Biochemist: The target is dephospho-CoA kinase, or possibly one domain of it, and the binder is a nanobody.

The target sequence is MLHILCGKIASGKSTLSAKLAQQPMTIVISEDQWLAHLYADEMKTVSDYIFCSSKLRNAMEPHLIALLKAGLSVVLDFPANTIANREWMKSIIDITAADHRLHFIDVPDEVCLTRLRLRNQSGTHNFSATDEQFALITRYFVAPRKEEGFNIVLHN

The starting nanobody is EVQLLESGGGLVQPGGSLRLSCAASGRTDGINVMAWFRQAPGKERELVSEILNDGRTEYADSVKGRFTISRDNSKNTLYLQMNSLKPEDTAVYYCNAKFIGGGLIDDYWGQGTLVTVSS

The two are predicted to dock like this:
């Protein structure tokens, strides 16, 4: 089973990821943890993140395929907020013929913004997002659509 | 670091055409959005058109049907074809590039190129 998490900043993806990981034969693959282990000193800008993240996806693709074919369930804690993000994940599903769930955490922008403000106060500080940055990033969020061919699970 | 250099501005008569170019240099891999903005004297900077890395385009209502945005990825160059120009299109036109990821945005701006539409 491949679990994909789609939701705005501070929508609750980490909480759902931890809950799913409690299931038998289920592992989490966290982009943030892998990037921190591999590239912590190399990521100063958003451009650095994009470059490092692209390299990570290239390395992870054959690994994800092998894990799914071996019968493991994977919580893929990678960005899934754009069509391009989801197309990559769809290609892995298609290659493996694995069961999947696209978890759409559909939380109102105001709730996400309130949670983001609280998270920022708690000491999460690299690349901190302001209200203006939240609005701008949210402009480019693309909700999952039926035409994309995912089995969508709505969380509200 | 990304550097953006606009060219193609100038003086043109109403009804005329111009093609703006924006050459992107430096670390250009992974640019998510490229856009044209403009600022007329005494007005706020406004979005004219944008093109996403997936090919989607958007236009301000005031330029729809007259302006066409395009991108040549092999040359890292953004274009704006401006047809049927009007005096109200007079502005400094700015190239913009956005990197979006990790819950953050970085913006980069060119110096601007002046377009004057006048008889």
């Amino acid at each position: 089973m491949l679990h994909i998490l789609c939701g705005k900043i501070a929508s609750g993806k980490s909480t759902l990821s931890a809950k799913l990981a409690q299931q038998p034969m289920t592992i989490v693959i966290s982009e943030d943890q892998w990037l921190a282990h591999l590239y912590a000193d190399e990521m100063k800008t958003v451009s650095d993140y994009i470059f490092c993240s692209s390299k990570l996806r290239n390395a992870m693709e054959p690994h994800l395929i092998a894990l799914l074919k071996a019968g493991l369930s994977v919580v893929l804690d990678f960005p899934a907020n754009t069509i391009a993000n989801r197309e990559w994940m769809k290609s892995i599903i298609d290659i493996t013929a694995a069961d999947h769930r696209l978890h759409f955490i559909d939380v109102p922008d105001e709730v996400c913004l309130t949670r983001l403000r609280l998270r920022n106060q708690s000491g999460t500080h690299n690349f901190s997002a302001t209200d203006e940055q939240f609005a701008l990033i949210t402009r480019y969020f693309v909700a999952p659509r039926k035409e994309e061919g995912f089995n969508i699970v709505l969380h509200n | 670091e990304v550097q953006l250099l606009e060219s193609g501005g100038g003086l043109v008569q109403p009804g005329g055409s111009l093609r703006l170019s924006c050459a992107a240099s430096g670390r250009t891999d992974g640019i998510n959005v490229m856009a044209w903005f403009r600022q007329a004297p005494g007005k706020e900077r406004e979005l004219v058109s944008e093109i996403l890395n997936d090919g989607r385009t958007e236009y301000a209502d005031s330029v729809k049907g007259r302006f066409t945005i395009s991108r040549d990825n092999s040359k890292n160059t953004l274009y704006l074809q401006m047809n049927s120009l009007k005096p109200e299109d007079t502005a400094v036109y700015y190239c913009n590039a956005k990197f979006i990821g990790g819950g953050l945005i970085d913006d980069y701006w060119g110096q601007g190129t002046l377009v004057t539409v006048s008889s």

Where does it sit?

Structural biologist: On a mostly helical site. One side comprises the target's V46, S47, D48, Y49 and I50, the other Q133, L136, I137, R139 and Y140. Numbering runs sequentially along each chain, with no antibody scheme. Every structure and binding effect here, however plausible, is computed rather than measured.

Biochemist: The starting design is our first reference, the best so far. Would you expect E50W in its CDR2 to destabilise the complex?

Structural biologist: Yes, the complex is likely destabilised, and severely. The binder's E50 forms a salt bridge with the target's R139 and a hydrogen bond to Y140. With tryptophan, no reliable pose emerges. A bulky, neutral ring presumably cannot replace a carboxylate that serves both partners.

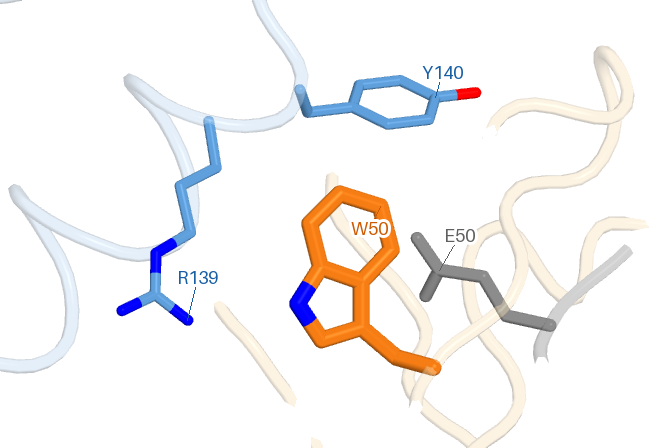
E50W beside the target's R139 and Y140, with the old side chain gray, the new one orange and target residues blue. In every panel, a dashed line is a polar contact in that particular model; only those that persist from model to model count as bonds in the text.

Biochemist: Is R56W+I100V expected to increase affinity?

Structural biologist: No, a large decrease is expected. R56 in CDR2 only grazes the target's V142, while I100 in CDR3 rests against the target's Y140. The variant's placement is uncertain. Shortening I100 may loosen that packing, but the tryptophan could also be responsible.

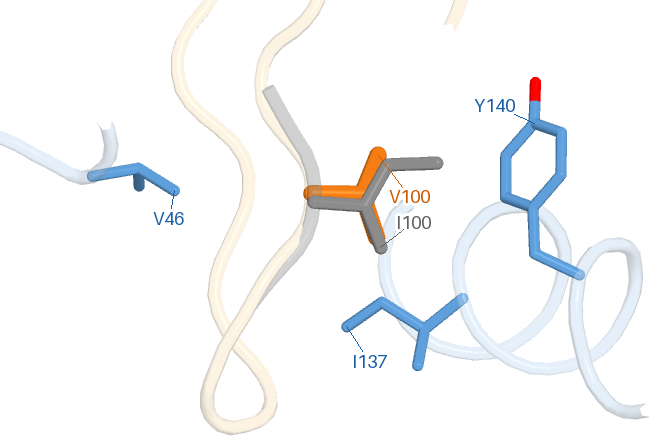
I100V with the target's V46, I137 and Y140.

Biochemist: How does G102L+L104E, both in CDR3, compare with the reference?

Structural biologist: It probably matches it. G102 skims the target's Y49, and leucine packs against that ring. Meanwhile, L104 lies against the target's S128, whereas glutamate only brushes V46 and I137. The binder's K98 also loses its packing on Y140. Gains and losses may cancel, and the reference stays.

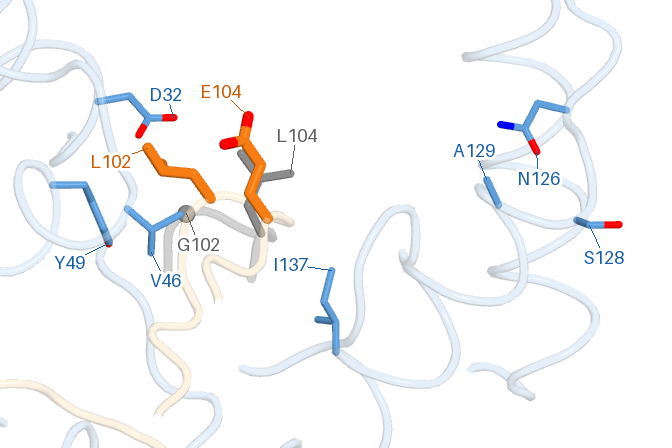
G102L+L104E with the target's D32, V46, Y49, N126, S128, A129 and I137.

Biochemist: Would L52S+L104V destabilise the complex?

Structural biologist: Yes, it likely would. L52 in CDR2 is another residue covering the target's Y140, and L104 meets S128. The variant has no dependable pose. Since position 104 accepted glutamate in the previous step, I suspect the small, polar serine leaves Y140 less covered, though neither edit is isolated.

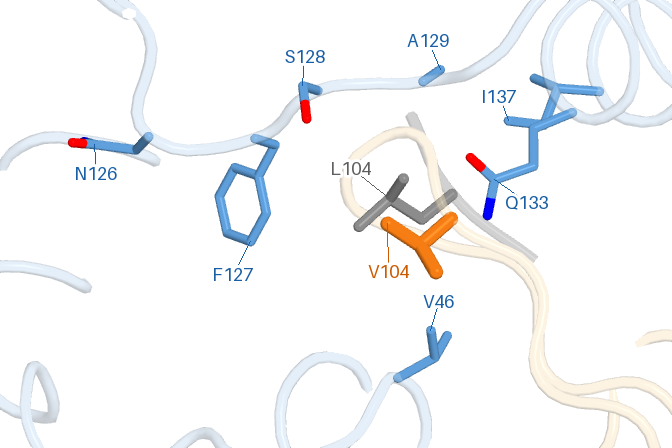
L104V with the target's V46, N126, F127, S128, A129, Q133 and I137.

Biochemist: Should G30L+D106S raise affinity?

Structural biologist: No, a decrease is expected. G30 in CDR1 hardly reaches the target's I50. D106 in CDR3 packs against the target's V46 and hydrogen-bonds to its backbone. The new contacts cannot be read with confidence, but serine may be too short to keep that bond.

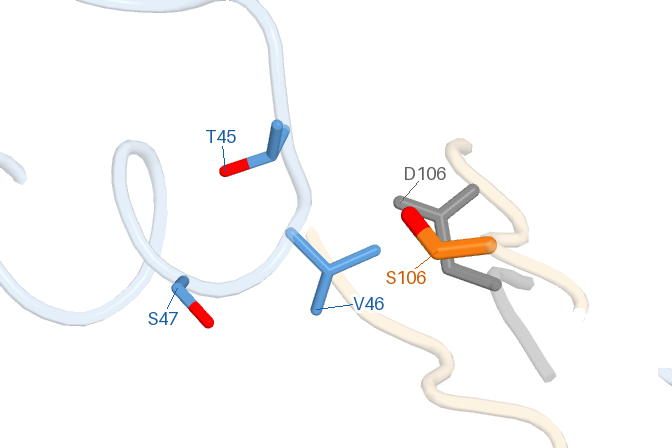
D106S with the target's T45, V46 and S47.

Biochemist: How do you evaluate E50Y+I100V against the reference?

Structural biologist: It probably underperforms by a wide margin, and no convincing pose appears. Both original residues engage the target's Y140, and E50 also pairs with R139. Tyrosine, like tryptophan, removes the negative charge, although the shorter valine may contribute too.

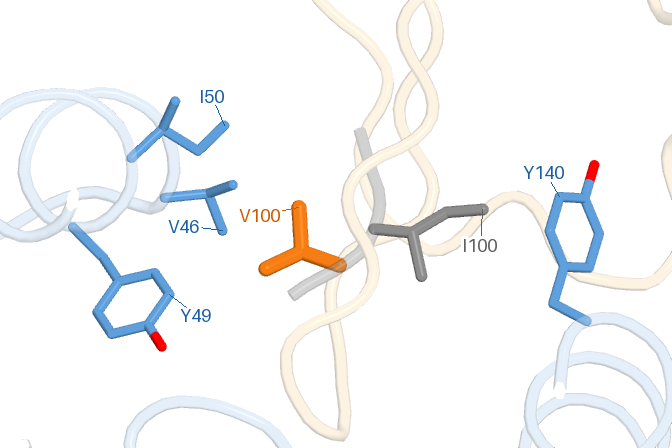
I100V with the target's V46, Y49, I50 and Y140.

Biochemist: Would you expect V33T+I100K to destabilise the complex?

Structural biologist: Yes, it is likely much less stable. V33 in CDR1 and I100 both press on the target's Y140. The variant cannot be placed reliably, but putting a hydroxyl and a charge into a hydrophobic cluster plausibly costs hydration without repaying it.

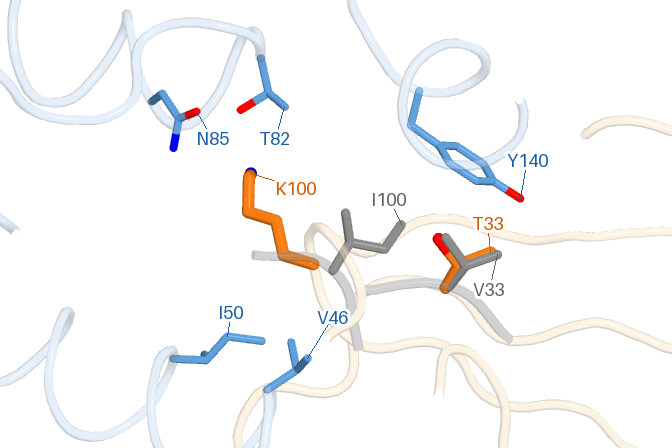
V33T+I100K, laid onto the earlier design's pose, with the target's V46, I50, T82, N85 and Y140.

Biochemist: Is R27K+L104F expected to increase affinity?

Structural biologist: No, a steep drop is expected. R27 in CDR1 makes a salt bridge with the target's D48, and L104 touches S128. The pose becomes uncertain. Lysine keeps the charge but lacks arginine's reach and broad bonding group, while phenylalanine may fit poorly at 104. Either could matter.

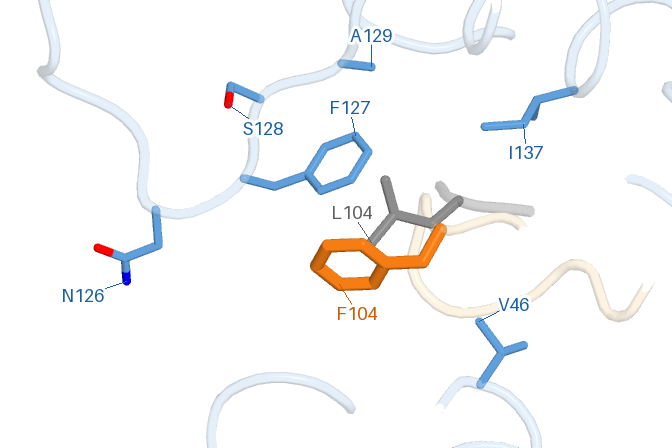
L104F with the target's V46, N126, F127, S128, A129 and I137.

Biochemist: How does I100L+G101N compare?

Structural biologist: It probably underperforms the reference. I100 packs against the target's Y140, and G101 lightly touches V46 and Y49. No trustworthy pose results. Leucine is as hydrophobic as isoleucine, so its different branching may matter, or the loop may need glycine next door.

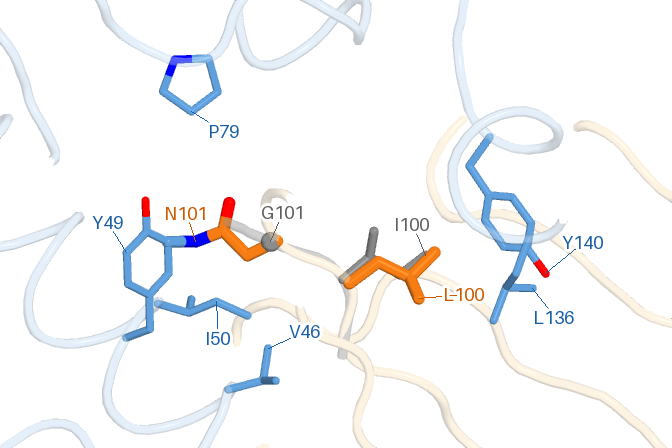
I100L+G101N with the target's V46, Y49, I50, P79, L136 and Y140.

Biochemist: Would G101A+L104F destabilise the complex?

Structural biologist: Yes, likely to a large degree. G101 sits near the target's V46 and Y49, and L104 against S128, but the variant's arrangement is unresolved. Both designs with F104 fare very poorly, which casts suspicion on the ring, though even a methyl at 101 might disturb the loop.

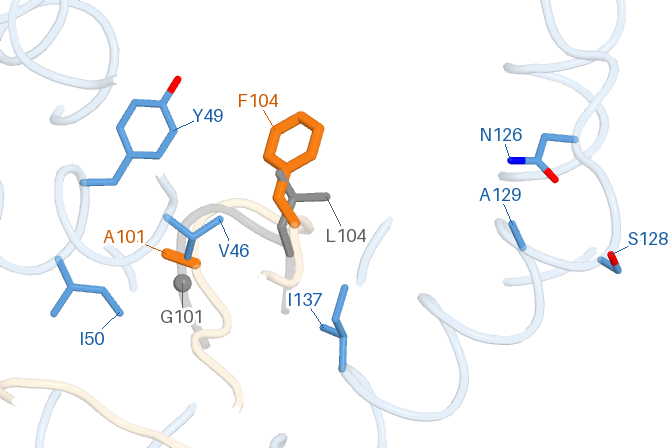
G101A+L104F with the target's V46, Y49, I50, N126, S128, A129 and I137.

Biochemist: Is higher affinity expected from G30S+G101S?

Structural biologist: No, lower affinity is expected, again without a clear pose. G30 makes only glancing contact with the target's I50, as does G101 with V46 and Y49, so lost contacts explain little. Asparagine, alanine and serine at 101 all accompany declines, suggesting that glycine's size or backbone freedom matters there.

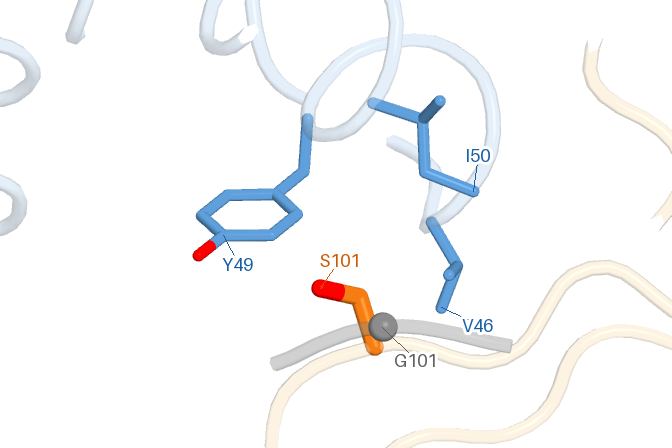
G101S with the target's V46, Y49 and I50.

Biochemist: How does E58Y+F99R measure up?

Structural biologist: It probably falls short of the reference. E58 in CDR2 scarcely meets the target's R139, whereas F99 in CDR3 lies across V46, S47 and I50. The variant's pose is doubtful. Charged arginine seems a poor match for that largely hydrophobic patch, though the tyrosine may share the blame.

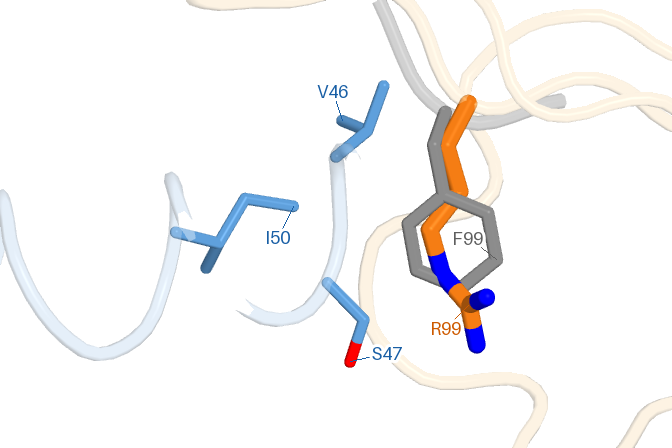
F99R with the target's V46, S47 and I50.

Biochemist: Would you expect D107E to destabilise the complex?

Structural biologist: No, the complex is likely stabilised. D107 in CDR3 has no consistent target contact, and the longer glutamate just reaches the target's L136. So faint a touch hardly explains the gain, but the edit stands alone and earns the credit. This becomes the reference.

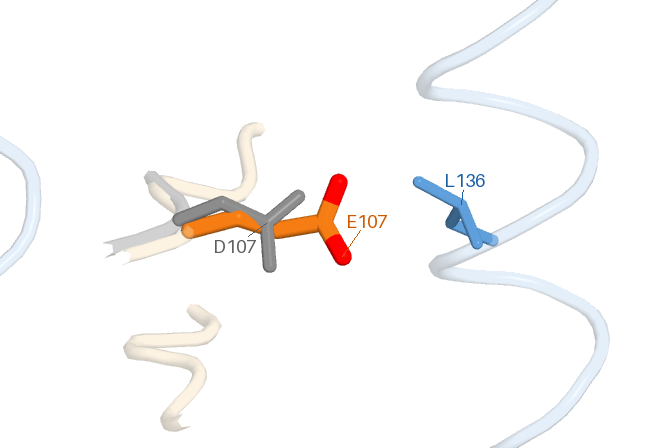
D107E with the target's L136.

Biochemist: On that background, is E58N+I105V expected to increase affinity?

Structural biologist: Yes, an increase is expected. Position 58 has no lasting target contact before or after. In CDR3, valine keeps I105's packing on the target's L136 and I137, suiting those aliphatic side chains, although a backbone hydrogen bond to Q133 drops out. The contacts don't account for the improvement or single out either edit. Both carry forward into the reference.

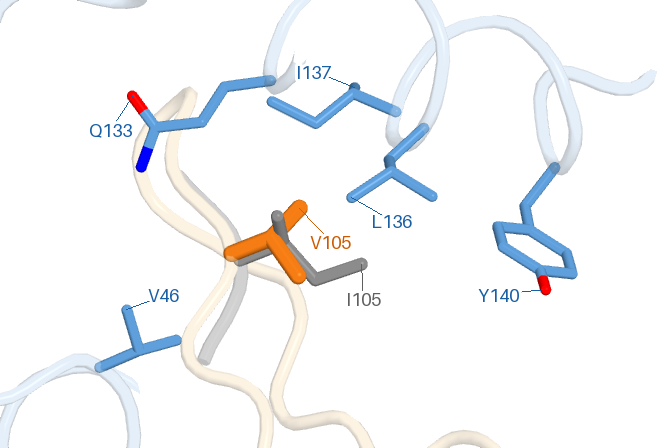
I105V with the target's V46, Q133, L136, I137 and Y140.

Biochemist: How does K98I+F99Y, in CDR3, compare with that reference?

Structural biologist: It probably underperforms. In this reference K98 only brushes the target's L136 and Y140, while isoleucine packs on L136. Tyrosine retains F99's contacts with V46, S47 and I50. Elsewhere, the binder's V105 packs against Q133, and its framework residue E1 hydrogen-bonds to T45 but nears the like-charged D48. The added contacts don't explain a decline; perhaps the hydroxyl or the missing lysine charge is costly. Neither edit is kept.

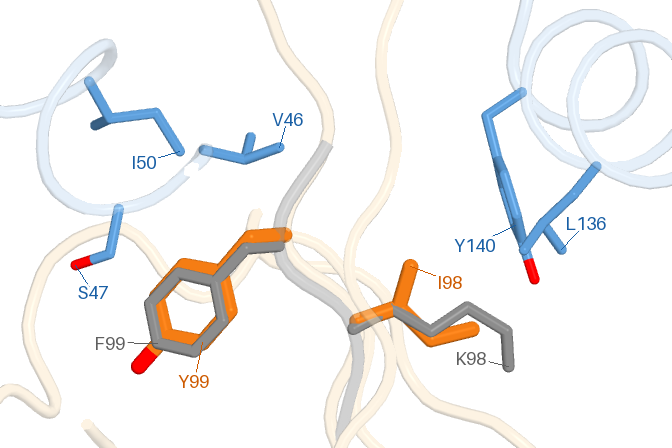
K98I+F99Y with the target's V46, S47, I50, L136 and Y140.

Biochemist: Would G30L+G102N destabilise the complex?

Structural biologist: No, it is likely stabilised. Both glycines have only marginal contact, whereas L30 packs against the target's I50 and N102 against Y49. The binder's E1 gains hydrogen bonds to T45 and S47, despite approaching D48. The side chains plausibly cover surface that glycine leaves bare, though the credit cannot be divided. G30L's earlier poor showing thus points more towards D106S, allowing for the changed background. Both edits join the reference.

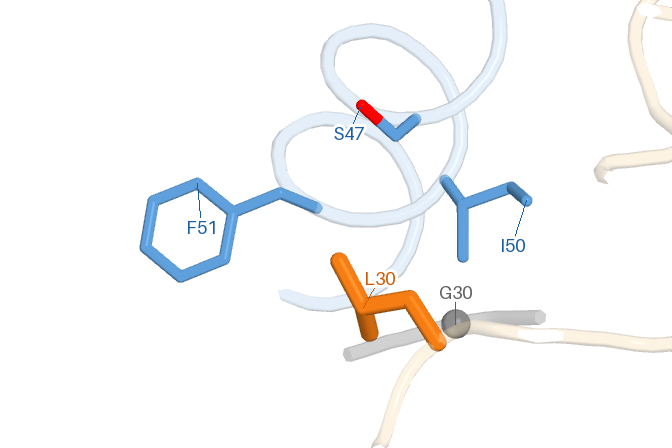
G30L with the target's S47, I50 and F51.

Biochemist: Which design is best overall?

Structural biologist: That last one, carrying G30L+E58N+G102N+I105V+D107E. It is predicted to bind far better than the start, with moderate confidence in its interface.

Its sequence is EVQLLESGGGLVQPGGSLRLSCAASGRTDLINVMAWFRQAPGKERELVSEILNDGRTNYADSVKGRFTISRDNSKNTLYLQMNSLKPEDTAVYYCNAKFIGNGLVDEYWGQGTLVTVSS

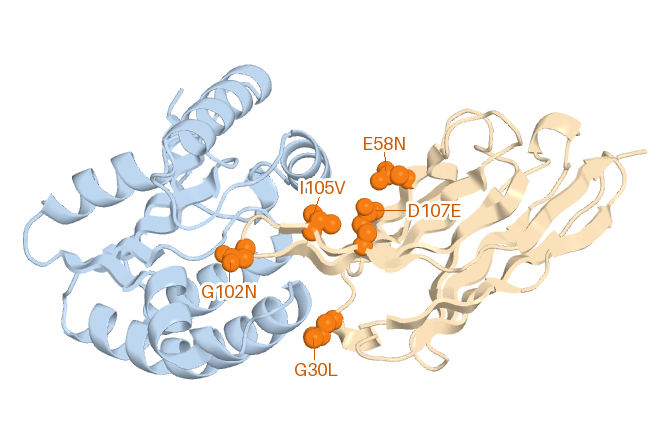
The whole final complex, with the target pale blue, the binder pale orange and side chains that differ from the start as orange spheres.

Biochemist: So what does this target want from a binder?

Structural biologist: The predictions favor surrounding the target's Y140 with the binder's hydrophobic V33, L52 and I100, joined by K98, while the carboxylate of E50 engages both Y140 and R139. Across the site, they favor phenylalanine at 99 against the target's V46, S47 and I50, arginine at 27 for D48, and aspartate at 106 for the V46 backbone. The binder's L30 and N102 extend the packing to I50 and Y49. A compact aliphatic side chain at 105 suits L136 and I137, and in the final model its backbone again bonds to Q133. Glutamate is preferred to aspartate at 107.

They disfavor aromatic rings at 50 and 104, polar replacements in the hydrophobic cluster around Y140, and changes to I100 or G101. Most of those cautions rest on paired edits with uncertain poses, so they are inferences. Like charges also remain close, the binder's E1 to the target's D48 and its R56 to R145, and whether relieving them would help is unknown.